Interviewer: What is the target?

Designer: A Rrf2 family transcriptional regulator from a Dehalococcoidia bacterium, possibly just one domain of it.

Interviewer: Its sequence is MELIREDTDYAMRALVYLAIRRKQEPVAAKVLAKAQDIPNDFAHKILRKLTKAGLTKSYMGSQGGFTLARSPSQITLLQVVETIQGPVMVRKCCLGLDVCPRRPSCSVSVKLGELQDSLVKFLENITLDEVLEARYPPQGGDAGQ

The starting binder, a 63-residue minibinder, is DFKEYKRYFRMLMRLLQWLRRLVLPGMKNPKQKRKFERKFAKLMYKIMKIMRELFKEAEEEDQ

Co-folded model of the target and the binder:
């Protein structure tokens, strides 16, 4: 089992693509999928989930498609992960659906809880704009927009 | 429970690889790169510390 699923990785690629575009014109799912090497079936599914969560906005019609619904500084990695695959669950993944009877006093459970809290805090403190600034530094040409 | 802890270690290493792939390719802003690397190093240190403790406990259980 993966802590980060493949469709969550595709969602991050989609958001990066939407964010690096200088104009906020809608992008068709097929165009985005081709640009980011995302299978077409996943592209539509992912964009619908992101739209339902308010991270993207969909537009209908011949010039329709998708845009970001929020500033990249207002989108955390945790929000993306939880939108696509649900809560990050190290502790329950380790213990299954039934909680271990020893959990409150078990040193393993405490350590896994600390690990989960550290992962959640890390993902919560990384925003999409930080990913973009690391990969695509701001250019002077669009500073006013 | 050595096999389970190996599985957690692999999951965590794949997570760290994903985080690196997300940010590191084409990193062009040195200040943001260093900022991310510091956050990433702190996370990796915490993961390695906890995993070492879990593996040590697994070895003690085998005795």

Where does it sit?

Designer: Its two helices cover the target's N-terminal residues and a largely hydrophobic surface running from S107 to P137. All structures and outcomes here are computed predictions, unverified by measurement. Each candidate is compared with the parent, the best design so far.

Interviewer: Would W18M+R21Y outcompete the parent for the target?

Designer: No, plausibly it would lose badly. In the parent's first helix, W18 rests on target I4, D9 and M12 and hydrogen-bonds to D9, while R21 makes a backbone hydrogen bond to target R135. The candidate has no reliable pose. Methionine lacks tryptophan's ring and hydrogen-bond donor, but either substitution could be responsible.

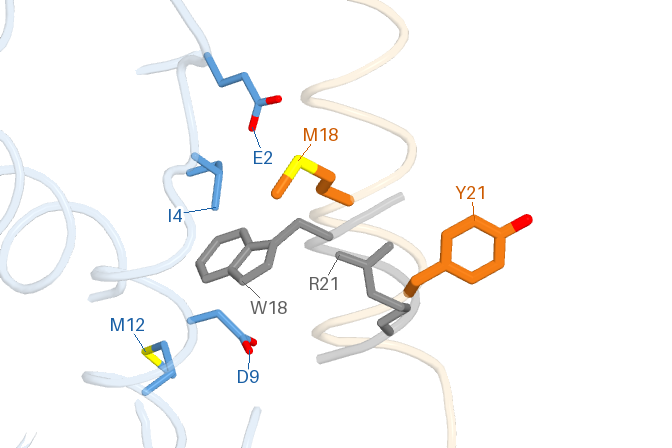
W18M+R21Y near target I4, D9 and M12, with old side chains gray, new ones orange and target residues blue. In every panel, a dashed line is a polar contact in that particular model; the description keeps to bonds found in a majority of the models.

Interviewer: I'm tempted to drop L43F. Would I miss a better binder?

Designer: No, predicted binding declines. On the second helix, L43 touches target S118, L119 and F122. Phenylalanine loses S118, and binder L15 loses target L3 and L119, so the ring may crowd its neighbors.

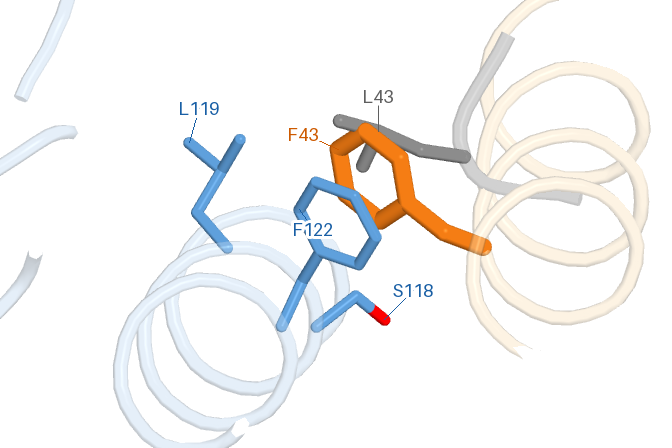
L43F with target S118, L119 and F122.

Interviewer: Is L19P+E53M an upgrade or a downgrade?

Designer: A large predicted downgrade. Binder L19 lies against target F122, and E53 against target K111, but the candidate finds no dependable placement. I suspect proline disrupts the first helix, though the two substitutions aren't separated.

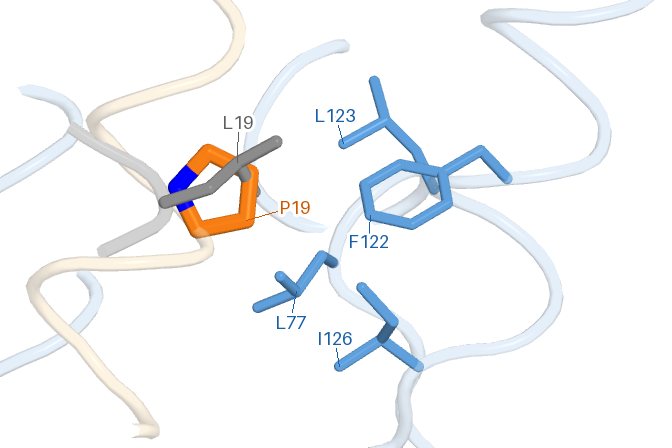
L19P with target L77, F122 and I126.

Interviewer: Suppose someone swapped in V23S+L54E. An upgrade?

Designer: No, a steep downgrade is expected. Binder V23 only grazes the target, and serine there gains a backbone hydrogen bond with target R135. However, L54 covers target V108 and K111, whereas glutamate keeps only K111. Binder Y5 loses V108 too. A charge probably suits that greasy spot poorly, although serine may share the blame.

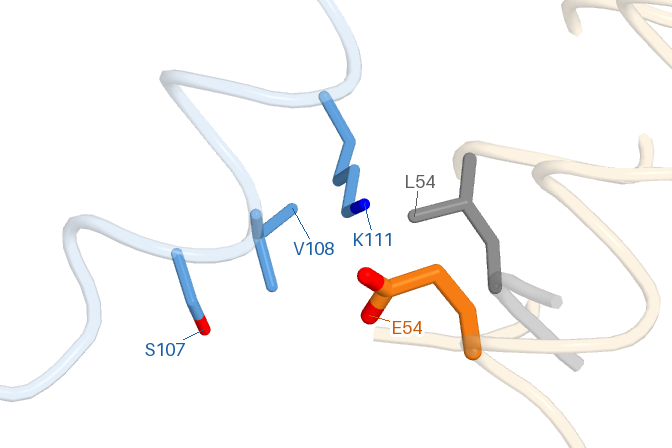
L54E with target V108 and K111, the old binder overlaid on the new pose.

Interviewer: Briefly: G26E and binding?

Designer: Impairs it, in the prediction. Binder G26 brushes target A134 and R135; glutamate makes no lasting contact, and binder L22 and F36 lose target V131 and F122, respectively. Glycine's small size or backbone freedom may matter here.

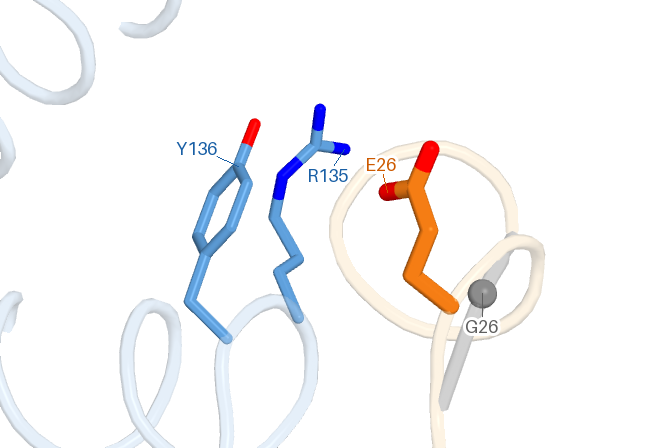
G26E with target R135 and Y136.

Interviewer: Would I50F outcompete the parent?

Designer: Plausibly not; they look evenly matched. Binder I50 meets target K111, E114 and L115. Phenylalanine trades E114 for V108 and L112, while binder E53 and L54 lose their packing against K111. The gains and losses seem to cancel, and the starting design remains the parent.

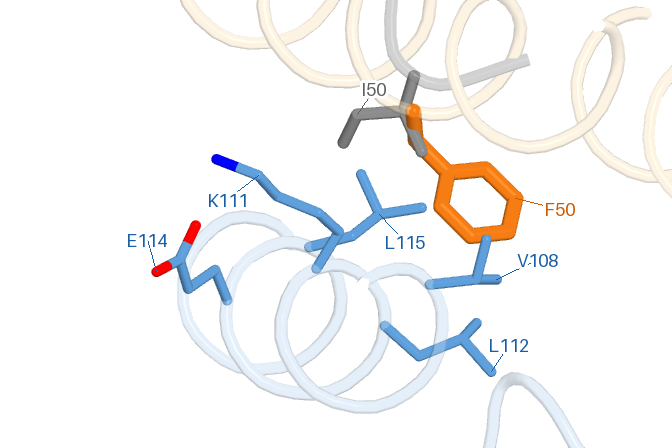
I50F with target V108, K111, L112, E114 and L115.

Interviewer: Would dropping K33N mean missing a better binder?

Designer: Yes, keep it; it's predicted to bind better and becomes the parent. K33, in the binder's loop, has no stable target contact, whereas asparagine touches target A134. Binder V23 gains target V131 and F36 gains A134, although M27 and K28 lose contacts. The shorter, neutral side chain may let this region settle more snugly.

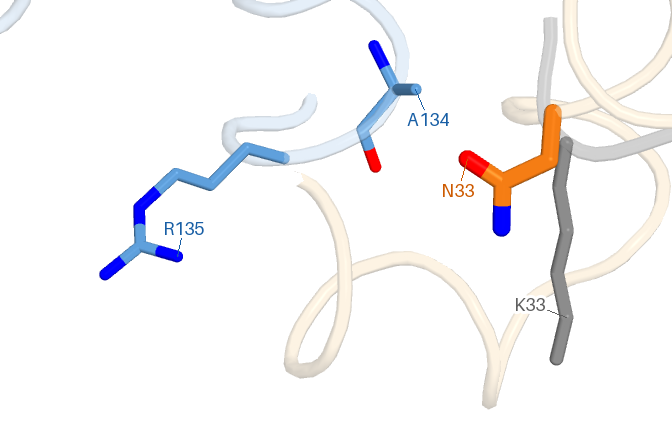
K33N with target A134 and R135.

Interviewer: Is V23A+F36M an upgrade or a downgrade?

Designer: A severe downgrade, as modelled. Binder V23 now sits against target V131 and A134, which alanine scarcely reaches. Binder F36 contacts target I126 and A134; methionine exchanges A134 for E130, and binder K39 stops packing against target F122 and I126. A rigid ring may organize this corner, but this pair alone can't establish that.

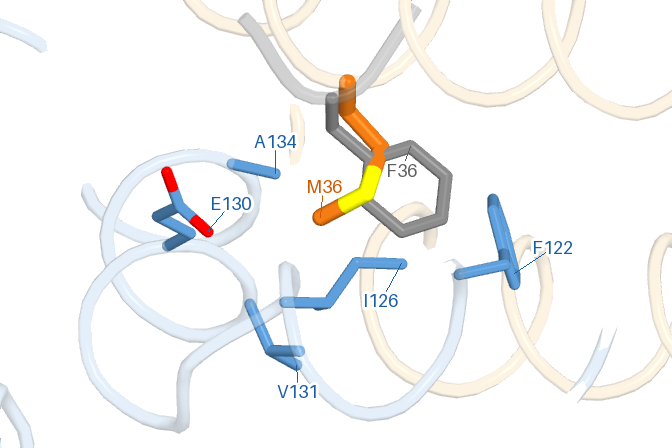
F36M with target F122, I126, E130 and A134.

Interviewer: Suppose we swap in L54K. Would that be an upgrade?

Designer: No, a large computed downgrade. Leucine's contacts with target V108 and K111 give way to no trustworthy pose at all. Lysine would put a positive charge beside K111, but the glutamate candidate also fared badly, so losing hydrophobic packing is the likelier common cause.

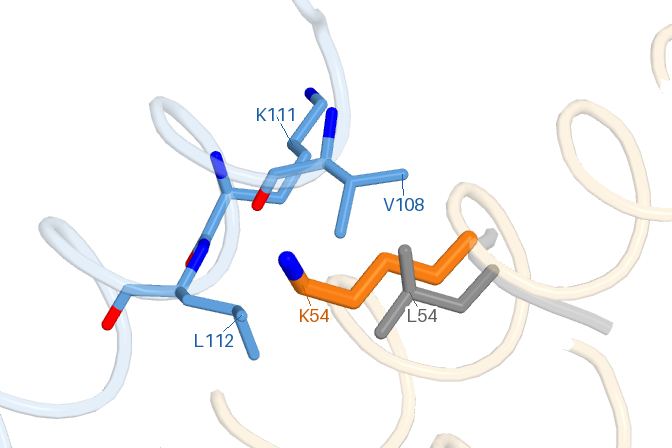
L54K with target V108, K111 and L112.

Interviewer: Briefly: W18G+I50K?

Designer: Sharply impairs predicted binding. Glycine gives up W18's contacts with target D9 and M12 and hardly reaches I4. Lysine forms a salt bridge with target E114 but loses I50's contacts with K111 and L115. The binder shifts, and its R14 loses a salt bridge to target E2. Either substitution could drive this, and the new charge pair doesn't rescue it.

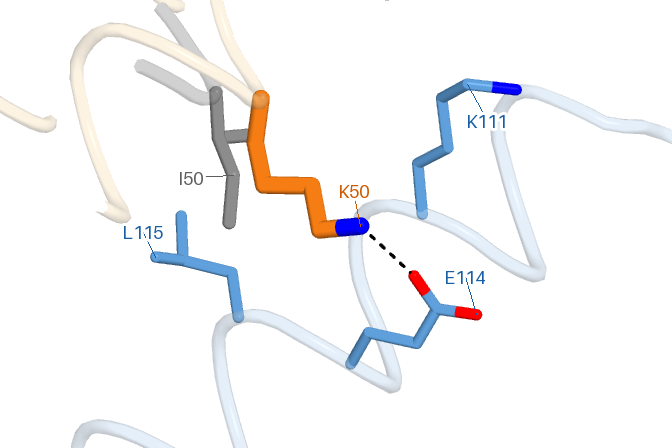
I50K with target K111, E114 and L115.

Interviewer: Would V23A alone outcompete the parent?

Designer: Plausibly not; they look level, so valine stays. Alanine gives up close packing on target V131 and A134 at no apparent cost. That points to F36M, alone or in combination, as the trouble in the earlier pair.

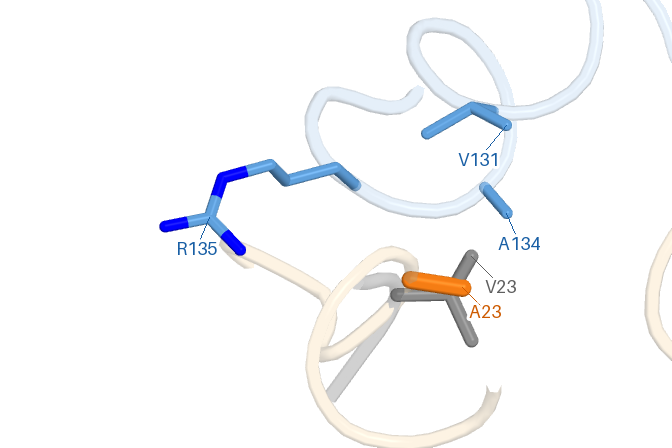
V23A with target V131, A134 and R135.

Interviewer: I'm tempted to drop Y8F. Would I miss anything?

Designer: No, drop it; expected binding falls steeply. In this parent, Y8 touches target L112 and hydrogen-bonds to the backbone of target C94. Phenylalanine contacts C94, L112 and L115 but cannot make that bond. Binder L12 also loses target L119, and E57 its salt bridge to target K111. Perhaps a ring fits poorly here without a hydroxyl to hold it.

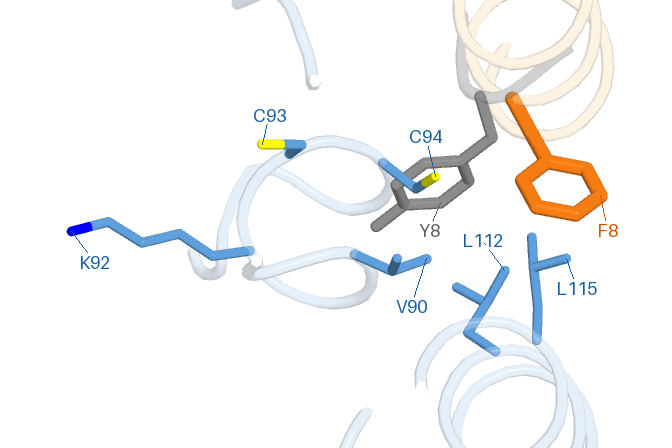
Y8F with target C94, L112 and L115.

Interviewer: Is D1S+Y8L an upgrade or a downgrade?

Designer: A predicted upgrade, and the new parent. Binder position 1 stays clear of the target with either residue. Leucine gives up tyrosine's hydrogen bond and its L112 contact but nestles against target V90, C94 and L115. Binder E4 gains target L95 and M11 gains C94, though N33 loses A134. So the hydrogen bond is dispensable, and a smaller, branched side chain may fit better, but D1S could contribute.

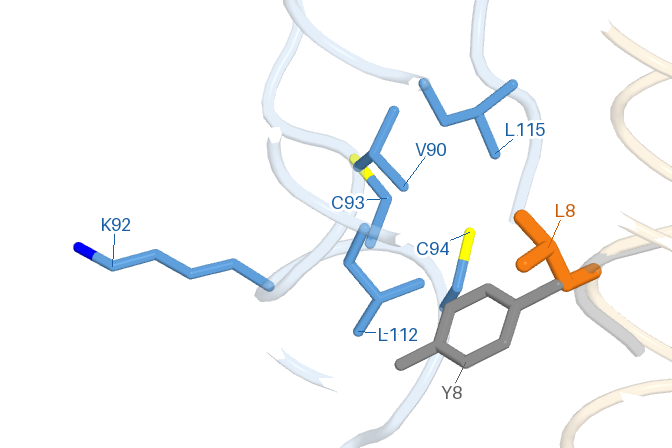
Y8L with target V90, C94, L112 and L115.

Interviewer: Suppose someone swapped in E4D. An upgrade?

Designer: No, more of a wash in the prediction. Binder E4 reaches target L95, while the shorter aspartate only skims C94, and binder M11 loses C94. Those contacts seem to add little.

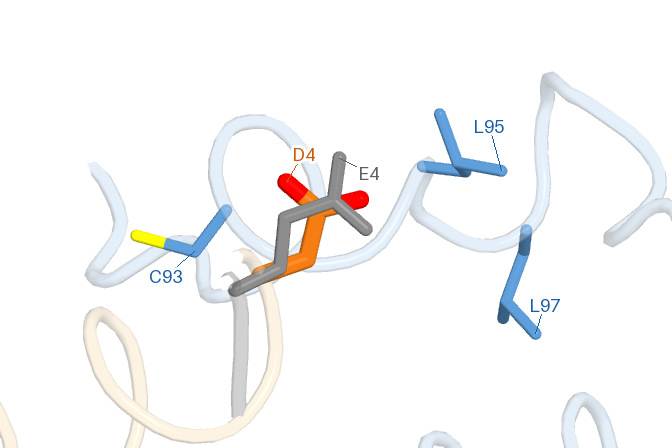
E4D with target C93, L95 and L97.

Interviewer: Briefly: M51L and binding?

Designer: Impairs it, as computed. Binder M51 just grazes target L115, and leucine makes no steady contact. Binder M11 also loses target M1 and E2. Such slight direct contact hardly explains the decline; packing between the binder's helices may be involved.

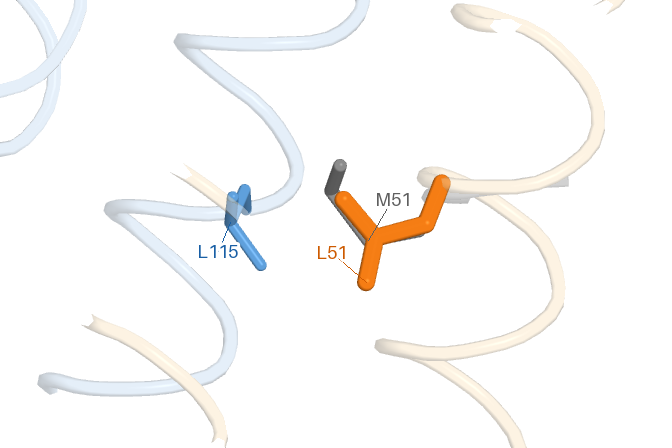
M51L with target L115.

Interviewer: Would L15F outcompete the parent?

Designer: Plausibly not; they look about equal, so leucine stays. Phenylalanine retains L15's contacts with target L3, I4 and L119 and adds L123. There seems to be room for a ring, but no reward.

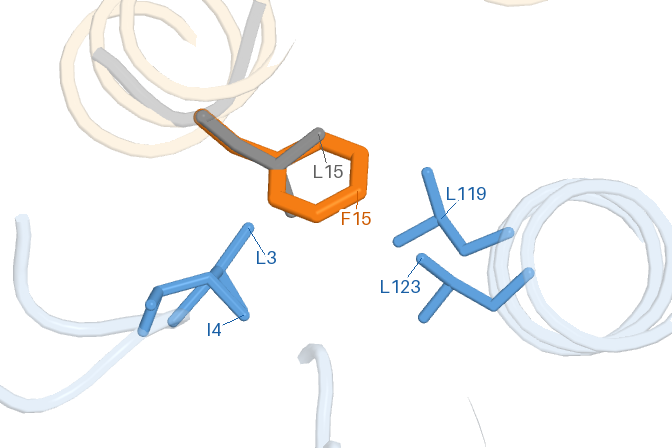
L15F with target L3, I4, L119 and L123.

Interviewer: Which design comes out best overall?

Designer: The one carrying D1S+Y8L+K33N, predicted to bind far better than the start, with a confidently modelled interface.

Its sequence is SFKEYKRLFRMLMRLLQWLRRLVLPGMKNPKQNRKFERKFAKLMYKIMKIMRELFKEAEEEDQ

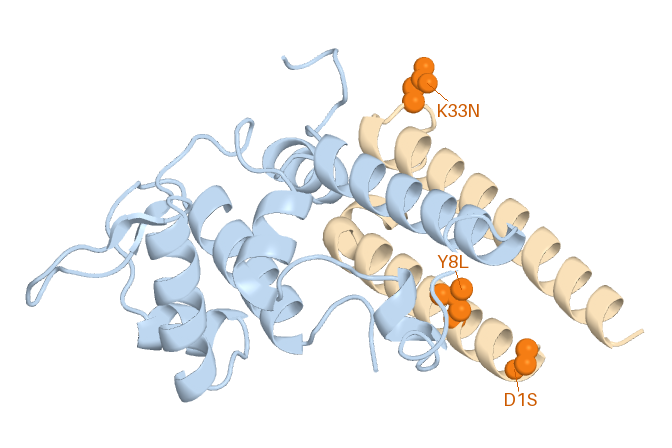
The final complex, target pale blue and binder pale orange, with side chains that differ from the start as orange spheres.

Interviewer: What does this target want from a binder?

Designer: The predictions favor a hydrophobic face across both helices. On the first, binder L8 meets target V90, C94 and L115; M11, L12 and L15 cover target L3; W18 packs against and hydrogen-bonds to target D9; and L19 meets target F122. On the second, they favor aromatic F36 by target I126, leucine at 43 by target L119, and leucine at 54 by target V108. Binder R14, K39 and E57 add salt bridges to target E2, E130 and K111, respectively.

They also favor keeping binder G26 and M51, with asparagine at 33. Positions 15 and 50 tolerate phenylalanine, 23 alanine and 4 aspartate. They disfavor phenylalanine at 8 or 43 and charge at 54. Replacing W18 or F36, or putting proline at 19 or lysine at 50, also looks risky, though that evidence comes only from paired substitutions.